Side-chain replacements in a minibinder against an SRPBCC domain-containing protein

Target sequence: MTDTDAIRWPDRYAPALAPIHVVNDLAMAAPPEAVWAVLIRAADWPGFYANASKVVVEGGGPDLGAGARFSWKTFGVDLKTQVLEFEPPHRIAWLAMGTGVEAYHAWLIQPAPGGSHVVTEETQYGVAARAGRLLFPDRMERWHQRWLEGLAEAAER

Starting binder sequence: MTKLEKVKARLNAFLNEFKDSTEAQIAIIEIIKNWFASDKDDYSDEVIEASIEFLSELKAKLQ

Predicted starting complex, target first:
């Protein structure tokens, strides 16, 4: 297995340490470059992912880049977010902070027969994050799968 | 315990972790109310309504 086969985790956000870990994946008919172009245009997320709103990329966007800061709302929580890993067209990861939640969210886009295989994983800390997992145990996986499906649809045009 | 009794117990425990910050407790209450109000998959309408009412009562006690 090479570095290109798995999500890279900062020590604090590794799944073995964090109390919450969400894993989703999807095979897509689009090549990695096409998936990447859609994913990094965060201002467009509300158009294909209903759980994202009020996206503002500092510095004007429209695309995320290395170290980019952005704010947005998901699951009713206002987040301030910064990109911490940026390796086009394969890897992007960000750290998001909101009321009662500290979340590291990472994406891996790899070539695969017929297009791409996309993995998205997130680890979380915080009382609100723990409450959400306890009260709504499958909610994050359901919505992250919808995000992947929307991404695929947009990229496969 | 009923599903509602479990929800109430969990909510009280979570809010107690923030007993030193009324502002944090209010913010968390509003977030969780939103989660119940938008839920279609995990709870009945009866439990949703009761949970939102309980959260509103907790918020009123903080004010």
């Amino acid at each position: 297995m090479t570095d290109t086969d798995a999500i890279r985790w900062p020590d604090r956000y590794a799944p073995a340490l964090a109390p919450i870990h969400v894993v989703n994946d999807l095979a897509m008919a689009a090549p990695p470059e096409a998936v990447w172009a859609v994913l990094i245009r965060a201002a467009d997320w509300p158009g294909f992912y209903a759980n994202a709103s009020k996206v503002v990329v500092e510095g004007g966007g429209p695309d995320l880049g290395a170290g980019a800061r952005f704010s947005w709302k998901t699951f009713g929580v206002d987040l301030k977010t910064q990109v911490l890993e940026f390796e086009p067209p394969h890897r992007i990861a960000w750290l998001a902070m909101g009321t009662g939640v500290e979340a590291y969210h990472a994406w891996l886009i790899q070539p695969a027969p017929g297009g791409s295989h996309v993995v998205t994983e997130e680890t979380q800390y915080g009382v609100a994050a723990r409450a959400g997992r306890l009260l709504f145990p499958d909610r994050m996986e359901r919505w992250h799968q919808r995000w992947l499906e929307g991404l695929a649809e947009a990229a496969e045009r | 315990m009923t599903k509602l009794e479990k929800v109430k117990a969990r909510l009280n425990a979570f809010l107690n972790e923030f007993k030193d910050s009324t502002e944090a407790q209010i913010a968390i209450i509003e977030i969780i109310k939103n989660w119940f109000a938008s839920d279609k998959d995990d709870y009945s309408d009866e439990v949703i309504e009761a949970s939102i009412e309980f959260l509103s009562e907790l918020k009123a006690k903080l004010q």

All structures and binding effects described here are predicted by computation, and none has been measured in the laboratory.

1. A27R replaces an alanine in binder helix 2 that only grazes target Thr99. Computed binding is essentially unchanged, and the starting design remains the incumbent, the best design so far. Arg27 makes the same marginal contact, so its extra length and charge appear to find no partner.

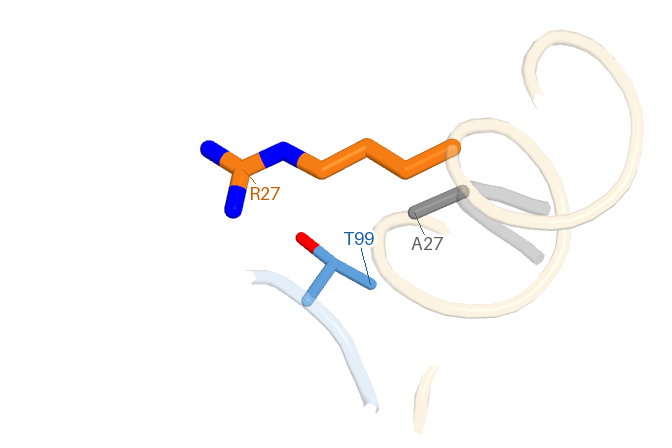
A27R beside target Thr99, with the old side chain in gray, the new one in orange and the target in blue. Only one of the repeated predictions is pictured each time, with dashes for its possible hydrogen bonds; the text follows the consensus of the predictions, so the two can differ.

2. I32V shortens a helix 2 residue lying at the edge of contact with target Ala131 and Leu135. Predicted affinity stays about level, and the replacement is not kept. Val32 rests against Leu135, but binder Ile31 loses target Val77, so small packing changes may cancel.

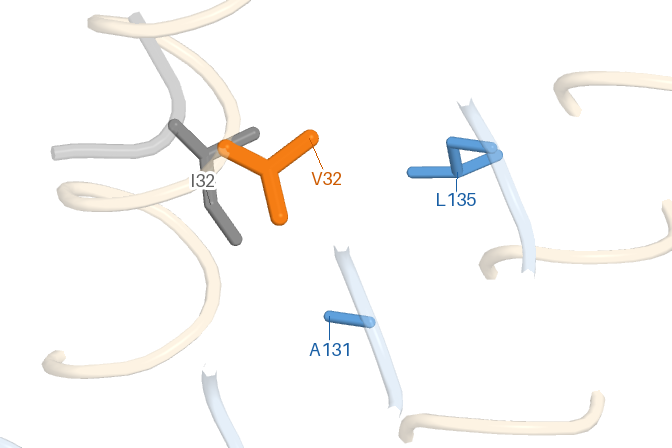
I32V with target Ala131 and Leu135.

3. R10I exchanges a helix 1 arginine that lies against target Leu134. Computed binding goes up, and this variant becomes the incumbent. Ile10 contacts both Leu134 and its neighbor Leu135, which binder Phe36 now also reaches. A branched hydrocarbon probably suits this pair of leucines better than a flexible, charged side chain does.

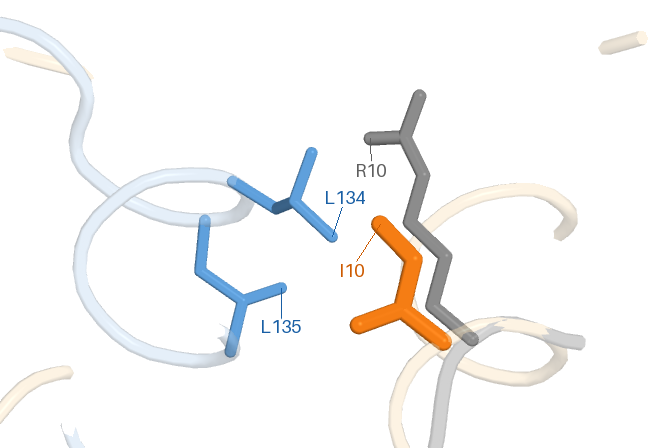
R10I with target Leu134 and Leu135.

4. D41E lengthens a binder loop aspartate that touches target Arg142 and forms a salt bridge with it. Little change in affinity is expected, and the incumbent stands. Glu41 still lies against Arg142 but lacks the salt bridge, suggesting that this particular ion pair contributes little.

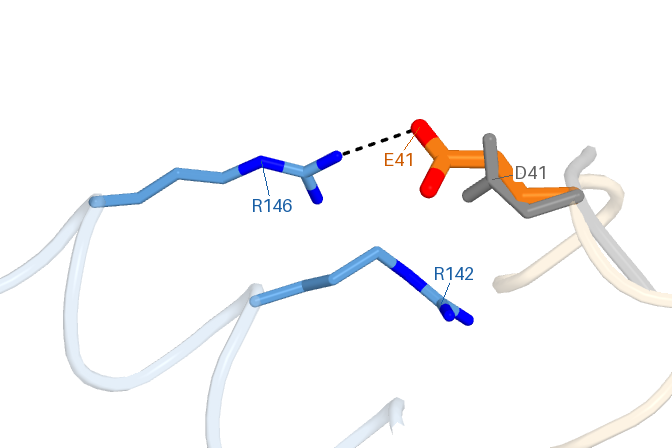
D41E with target Arg142 and Arg146.

5. A24Y/I28L alters helix 2, where Ala24 has no consistent target contact and Ile28 touches target Ala128. The pair is expected to enhance affinity and is carried forward. Tyr24 lies against target Thr99 and hydrogen-bonds to the backbone of Gly100, while Leu28 keeps the Ala128 contact. Either the added contacts or a better fit of leucine could be responsible.

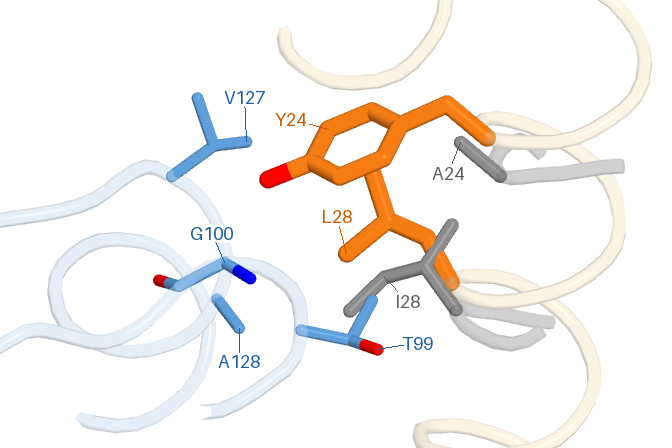
A24Y/I28L with target Thr99, Gly100, Val127 and Ala128.

6. D41E is applied to the new incumbent, whose Asp41 still contacts and pairs with target Arg142. Computed binding holds steady, so aspartate stays. Here Glu41 forms salt bridges with target Arg142 and Arg146, and binder Ser38 hydrogen-bonds to target Arg139. The cost of stripping water from these polar groups may offset what their pairing gains.

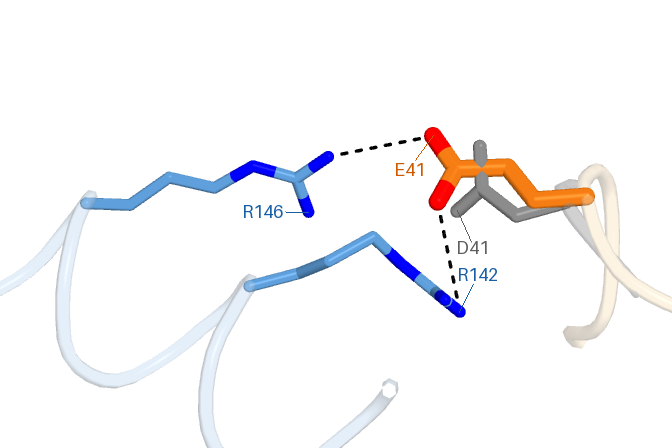
D41E near target Arg142 and Arg146.

7. N34F/Y43W changes helix 2 and the following loop. Asn34 only brushes target Phe75 and Gly76, whereas Tyr43 sits against target Leu135 and Phe136 and hydrogen-bonds to the Leu135 backbone. Computed binding goes down, and both replacements are dropped. Phe34 settles onto Phe75 and Gly76, and Trp43 preserves the tyrosine's contacts. However, binder Phe36 loses Leu135 and binder Asp39 loses Phe136, so the added bulk may disturb neighboring packing.

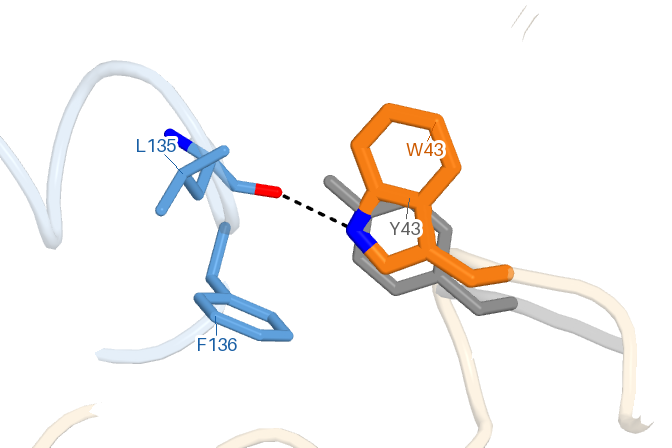
Y43W with target Leu135 and Phe136.

8. Y43M changes only the loop tyrosine, which engages target Leu135 and Phe136. It is expected to reduce affinity, and Tyr43 is retained. Met43 touches Phe136 but neither packs against Leu135 nor bonds to its backbone, and nearby loop contacts rearrange. The tyrosine probably secures this loop by combining a rigid ring with a hydrogen-bonding group.

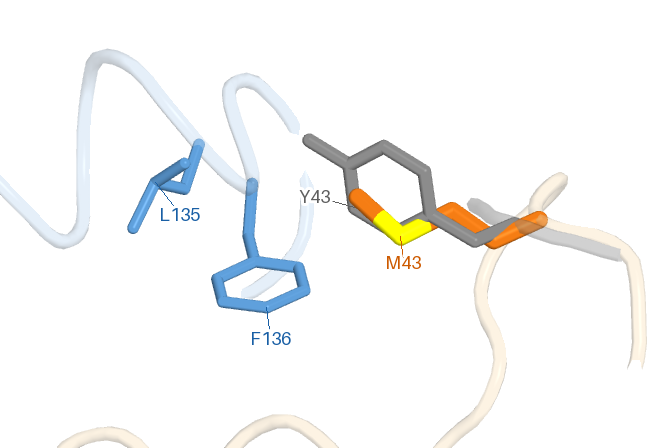
Y43M with target Leu135 and Phe136.

9. F14A/E17D/W35V shortens three binder side chains. In helix 1, Phe14 covers target Val127, Arg130, Ala131 and Leu134, and Glu17 pairs with Arg130. In helix 2, Trp35 contacts target Ala128, Ala131, Gly132, Phe136 and Arg139 and hydrogen-bonds to the Phe75 backbone. Computed binding goes down sharply, leaving the incumbent in place. Ala14 scarcely reaches the target, Asp17 touches Val127 but has no salt bridge, and Val35 keeps only Phe136 and Arg139. Lost packing on both helices is a likely cause, although the individual effects cannot be separated.

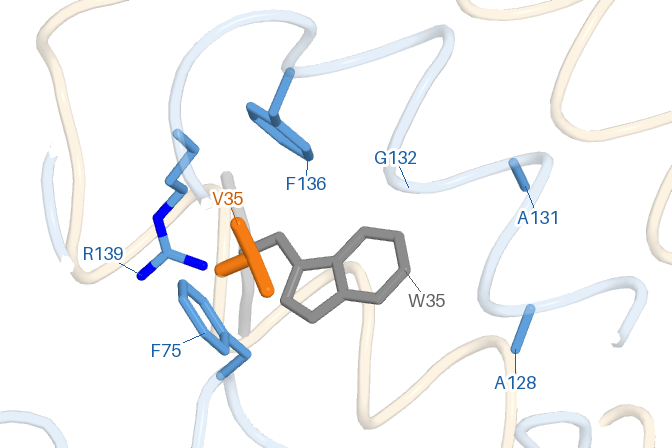
W35V with target Phe75, Ala128, Ala131, Gly132, Phe136 and Arg139.

10. W35V/F36W/D41E replaces the same tryptophan together with Phe36, which touches target Leu135 and Phe136, and Asp41, the partner of target Arg142. The set is expected to reduce affinity greatly and is discarded. Val35 loses target Ala128, Ala131 and Gly132 and the Phe75 hydrogen bond, Trp36 contacts only Phe136, and Glu41 pairs with target Arg142 and Arg146. Because D41E alone is neutral, the loss probably arises at position 35, 36 or both. Valine seems too short to fill the space over the small target residues.

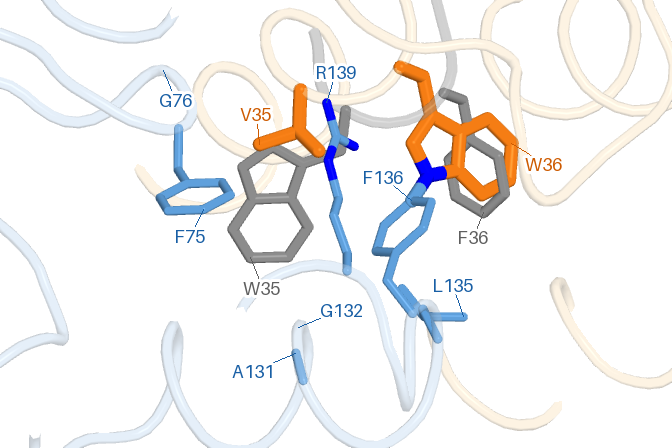
W35V/F36W with target Phe75, Gly76, Ala131, Gly132, Leu135, Phe136 and Arg139.

11. I10K/A27T replaces the isoleucine on target Leu134 and Leu135 and the alanine that skims target Thr99. Computed binding goes down, and neither is adopted. Lys10 still reaches both leucines and Thr27 remains peripheral, while binder Val7 loses Leu135 and binder Tyr24 loses its hydrogen bond. A penalty for returning charge to the leucine patch would agree with step 3, though Thr27 may also contribute.

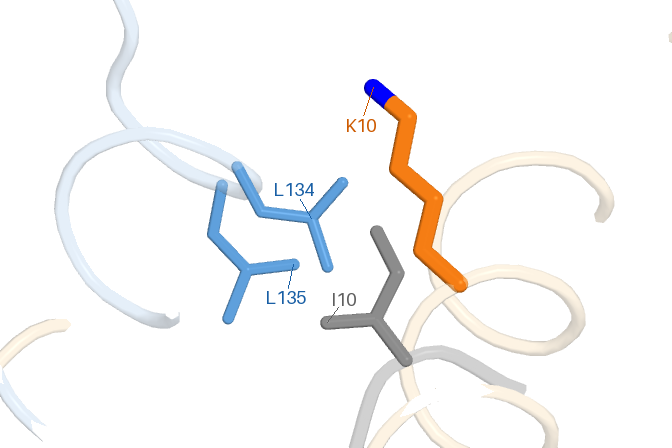
I10K with target Leu134 and Leu135.

12. F18L/Y24A/D41E changes Phe18 in helix 1, which touches target Val127; Tyr24, which engages target Thr99 and Gly100; and Asp41, paired with target Arg142. Computed binding goes up, and all three replacements enter the incumbent. Leu18 keeps Val127, Ala24 has no lasting contact, and Glu41 adds a salt bridge to target Arg146. No single replacement can be credited, but the Tyr24 contacts appear dispensable here, and the earlier neutrality of D41E hints at a better fit of Leu18 or a combined effect.

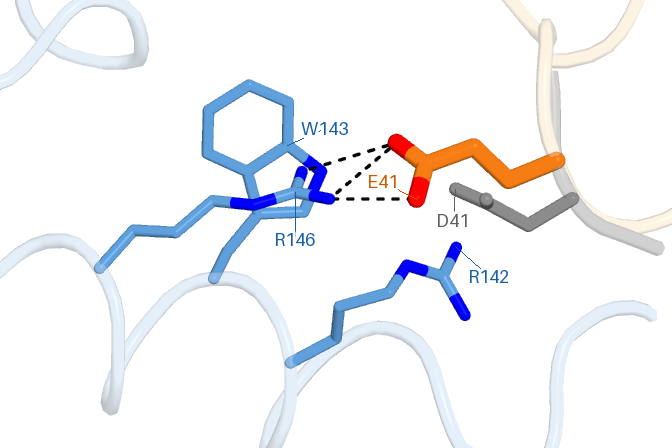
D41E with target Arg142, Trp143 and Arg146.

13. F14Y adds a hydroxyl to the binder ring that covers target Val127, Arg130, Ala131 and Leu134. The replacement is expected to reduce affinity and is set aside. Tyr14 touches the same residues, so the contacts do not explain the loss. One possibility is that the hydroxyl is partly buried without a hydrogen-bond partner.

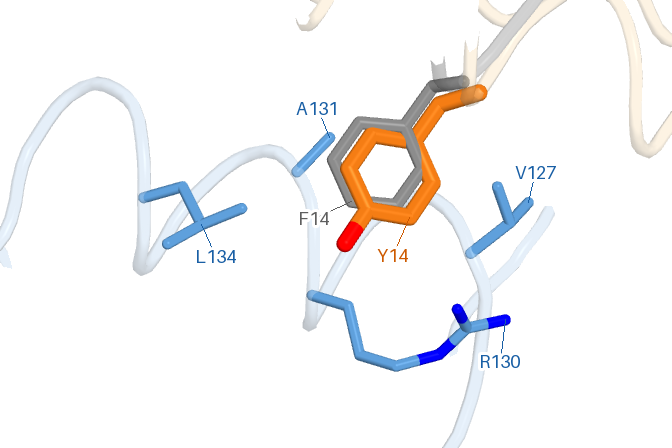
F14Y with target Val127, Arg130, Ala131 and Leu134.

14. K6E/L11I alters helix 1, where Lys6 makes no persistent target contact and Leu11 only just reaches target Leu135. Computed binding hardly moves, and the incumbent is unchanged. Glu6 and Ile11 are as peripheral as their predecessors, which probably explains why even a charge reversal is tolerated.

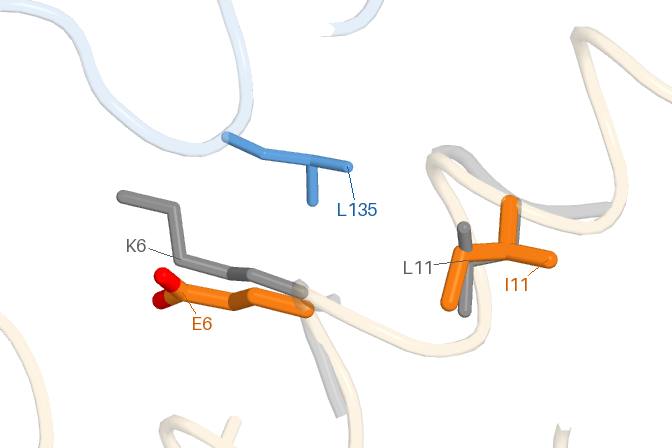
K6E/L11I with target Leu135.

15. F14I puts an aliphatic side chain in place of the ring spanning target Val127, Arg130, Ala131 and Leu134. Predicted affinity is about the same, and Phe14 stays. Ile14 contacts only Val127 and Ala131, while binder Leu28 gains Val127 and binder Ile31 gains target Val77. Together with step 13, this suggests that nonpolar coverage of Val127 and Ala131 matters more than aromaticity.

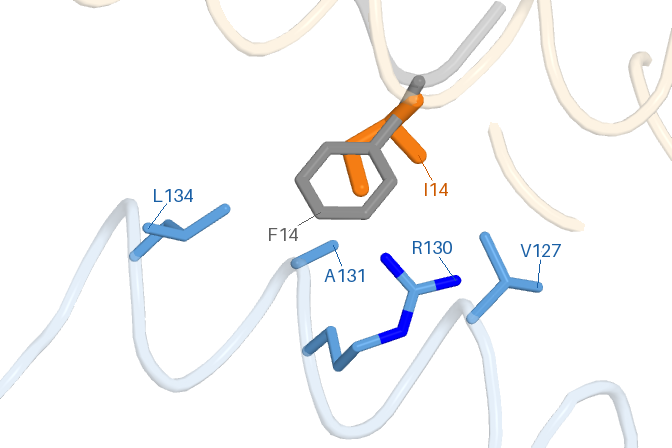
F14I with target Val127, Arg130, Ala131 and Leu134.

16. V7Y/I31Y/D42Q involves both helices and the loop. Val7 touches target Leu135, Ile31 touches target Thr99, and Asp42 lies against target Phe136 while pairing with Arg142. Computed binding goes down steeply, and the variant is rejected. Tyr7 keeps Leu135, Tyr31 shifts to target Val77 and Ala128, and Gln42 trades the aspartate's contacts for a hydrogen bond to the Leu135 backbone. Binder Trp35 and Tyr43 lose packing against Ala128 and Leu135, respectively. Crowding by the new rings and loss of the salt bridge are both plausible causes.

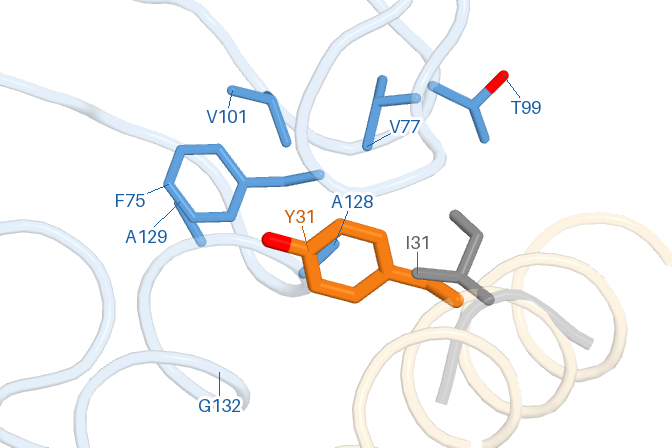
I31Y with target Phe75, Val77, Thr99, Val101, Ala128, Ala129 and Gly132.

17. I10K/N12K/W35F replaces Ile10 on the target's leucine pair; Asn12, which has no regular target contact; and Trp35, which bonds to the target Phe75 backbone and touches Ala128, Gly132, Phe136 and Arg139. The combination is expected to reduce affinity and is not retained. Lys10 keeps both leucines, and Lys12 stays out of the interface. Phe35 gains target Val77 but loses Ala128 and, lacking the indole NH, the hydrogen bond. These losses, the charge at position 10, or both may account for the decline.

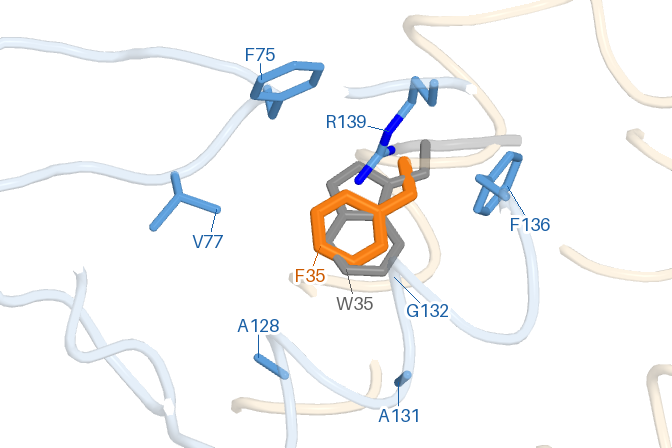
W35F with target Phe75, Val77, Ala128, Ala131, Gly132, Phe136 and Arg139.

18. F14V/E17R/I31E changes Phe14, which lies along the target helix from Val127 to Leu134; Glu17, paired with target Arg130; and Ile31, against target Thr99. Computed binding goes down by a wide margin, and the incumbent stands. Val14 reaches only target Ala131, Arg17 puts a positive charge beside Arg130, and Glu31 brings a carboxylate to the target's nonpolar Val77. Reduced packing, repulsion and desolvation may all contribute.

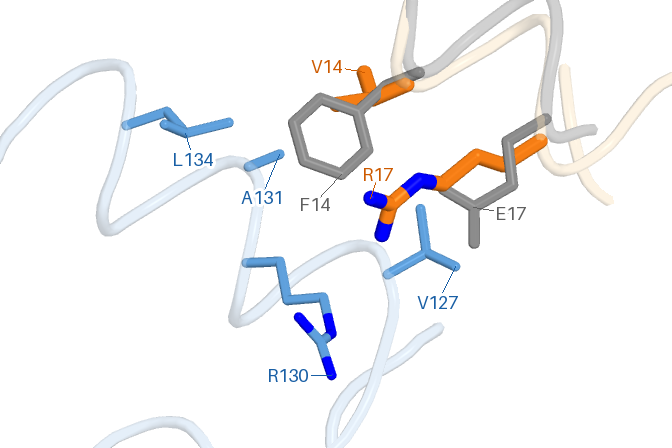
F14V/E17R with target Val127, Arg130, Ala131 and Leu134.

The best design of the series is the incumbent from step 12, which differs from the start by R10I/F18L/I28L/D41E. Its computed binding is far stronger than that of the starting design, and its interface is predicted with confidence.

Final binder sequence: MTKLEKVKAILNAFLNELKDSTEAQIALIEIIKNWFASDKEDYSDEVIEASIEFLSELKAKLQ

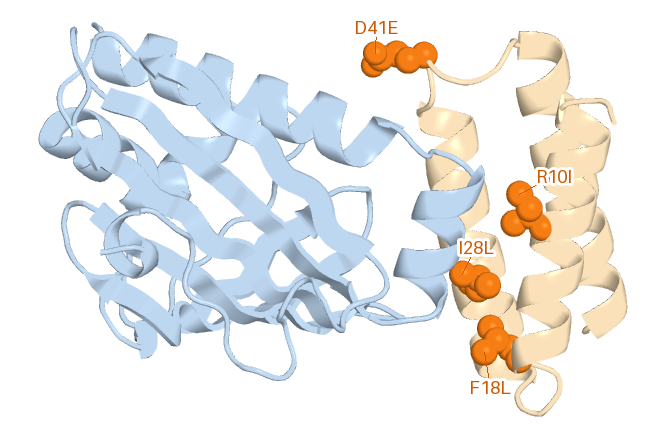
The final complex, with the target in pale blue, the binder in pale orange and the side chains that differ from the start as orange spheres.

The predictions favor a binder that covers the target helix from Val127 to Leu135 with nonpolar side chains. On binder helix 1, Val7 and Ile10 meet the leucine end, Leu18 meets Val127, and position 14 accepts phenylalanine or isoleucine. On helix 2, the aliphatic Leu28, Ile31 and Ile32 accompany Phe36 and Trp35, whose indole can both cover small target residues and bond to the target Phe75 backbone. In the binder loop, tyrosine is favored at position 43 for engaging target Leu135 and Phe136. Acidic binder residues complement the target's arginines, with Glu17 facing Arg130 and Glu41 and Asp42 facing Arg142, although an extra salt bridge alone brings no computed gain.

The predictions disfavor tyrosine at binder position 14 and methionine at 43, each tested alone. With less certainty, because the evidence comes from combined replacements, they also disfavor lysine at 10, small residues at 14, arginine at 17, a bulky or charged residue at 31, a smaller residue at 35 and loss of the negative charge at 42.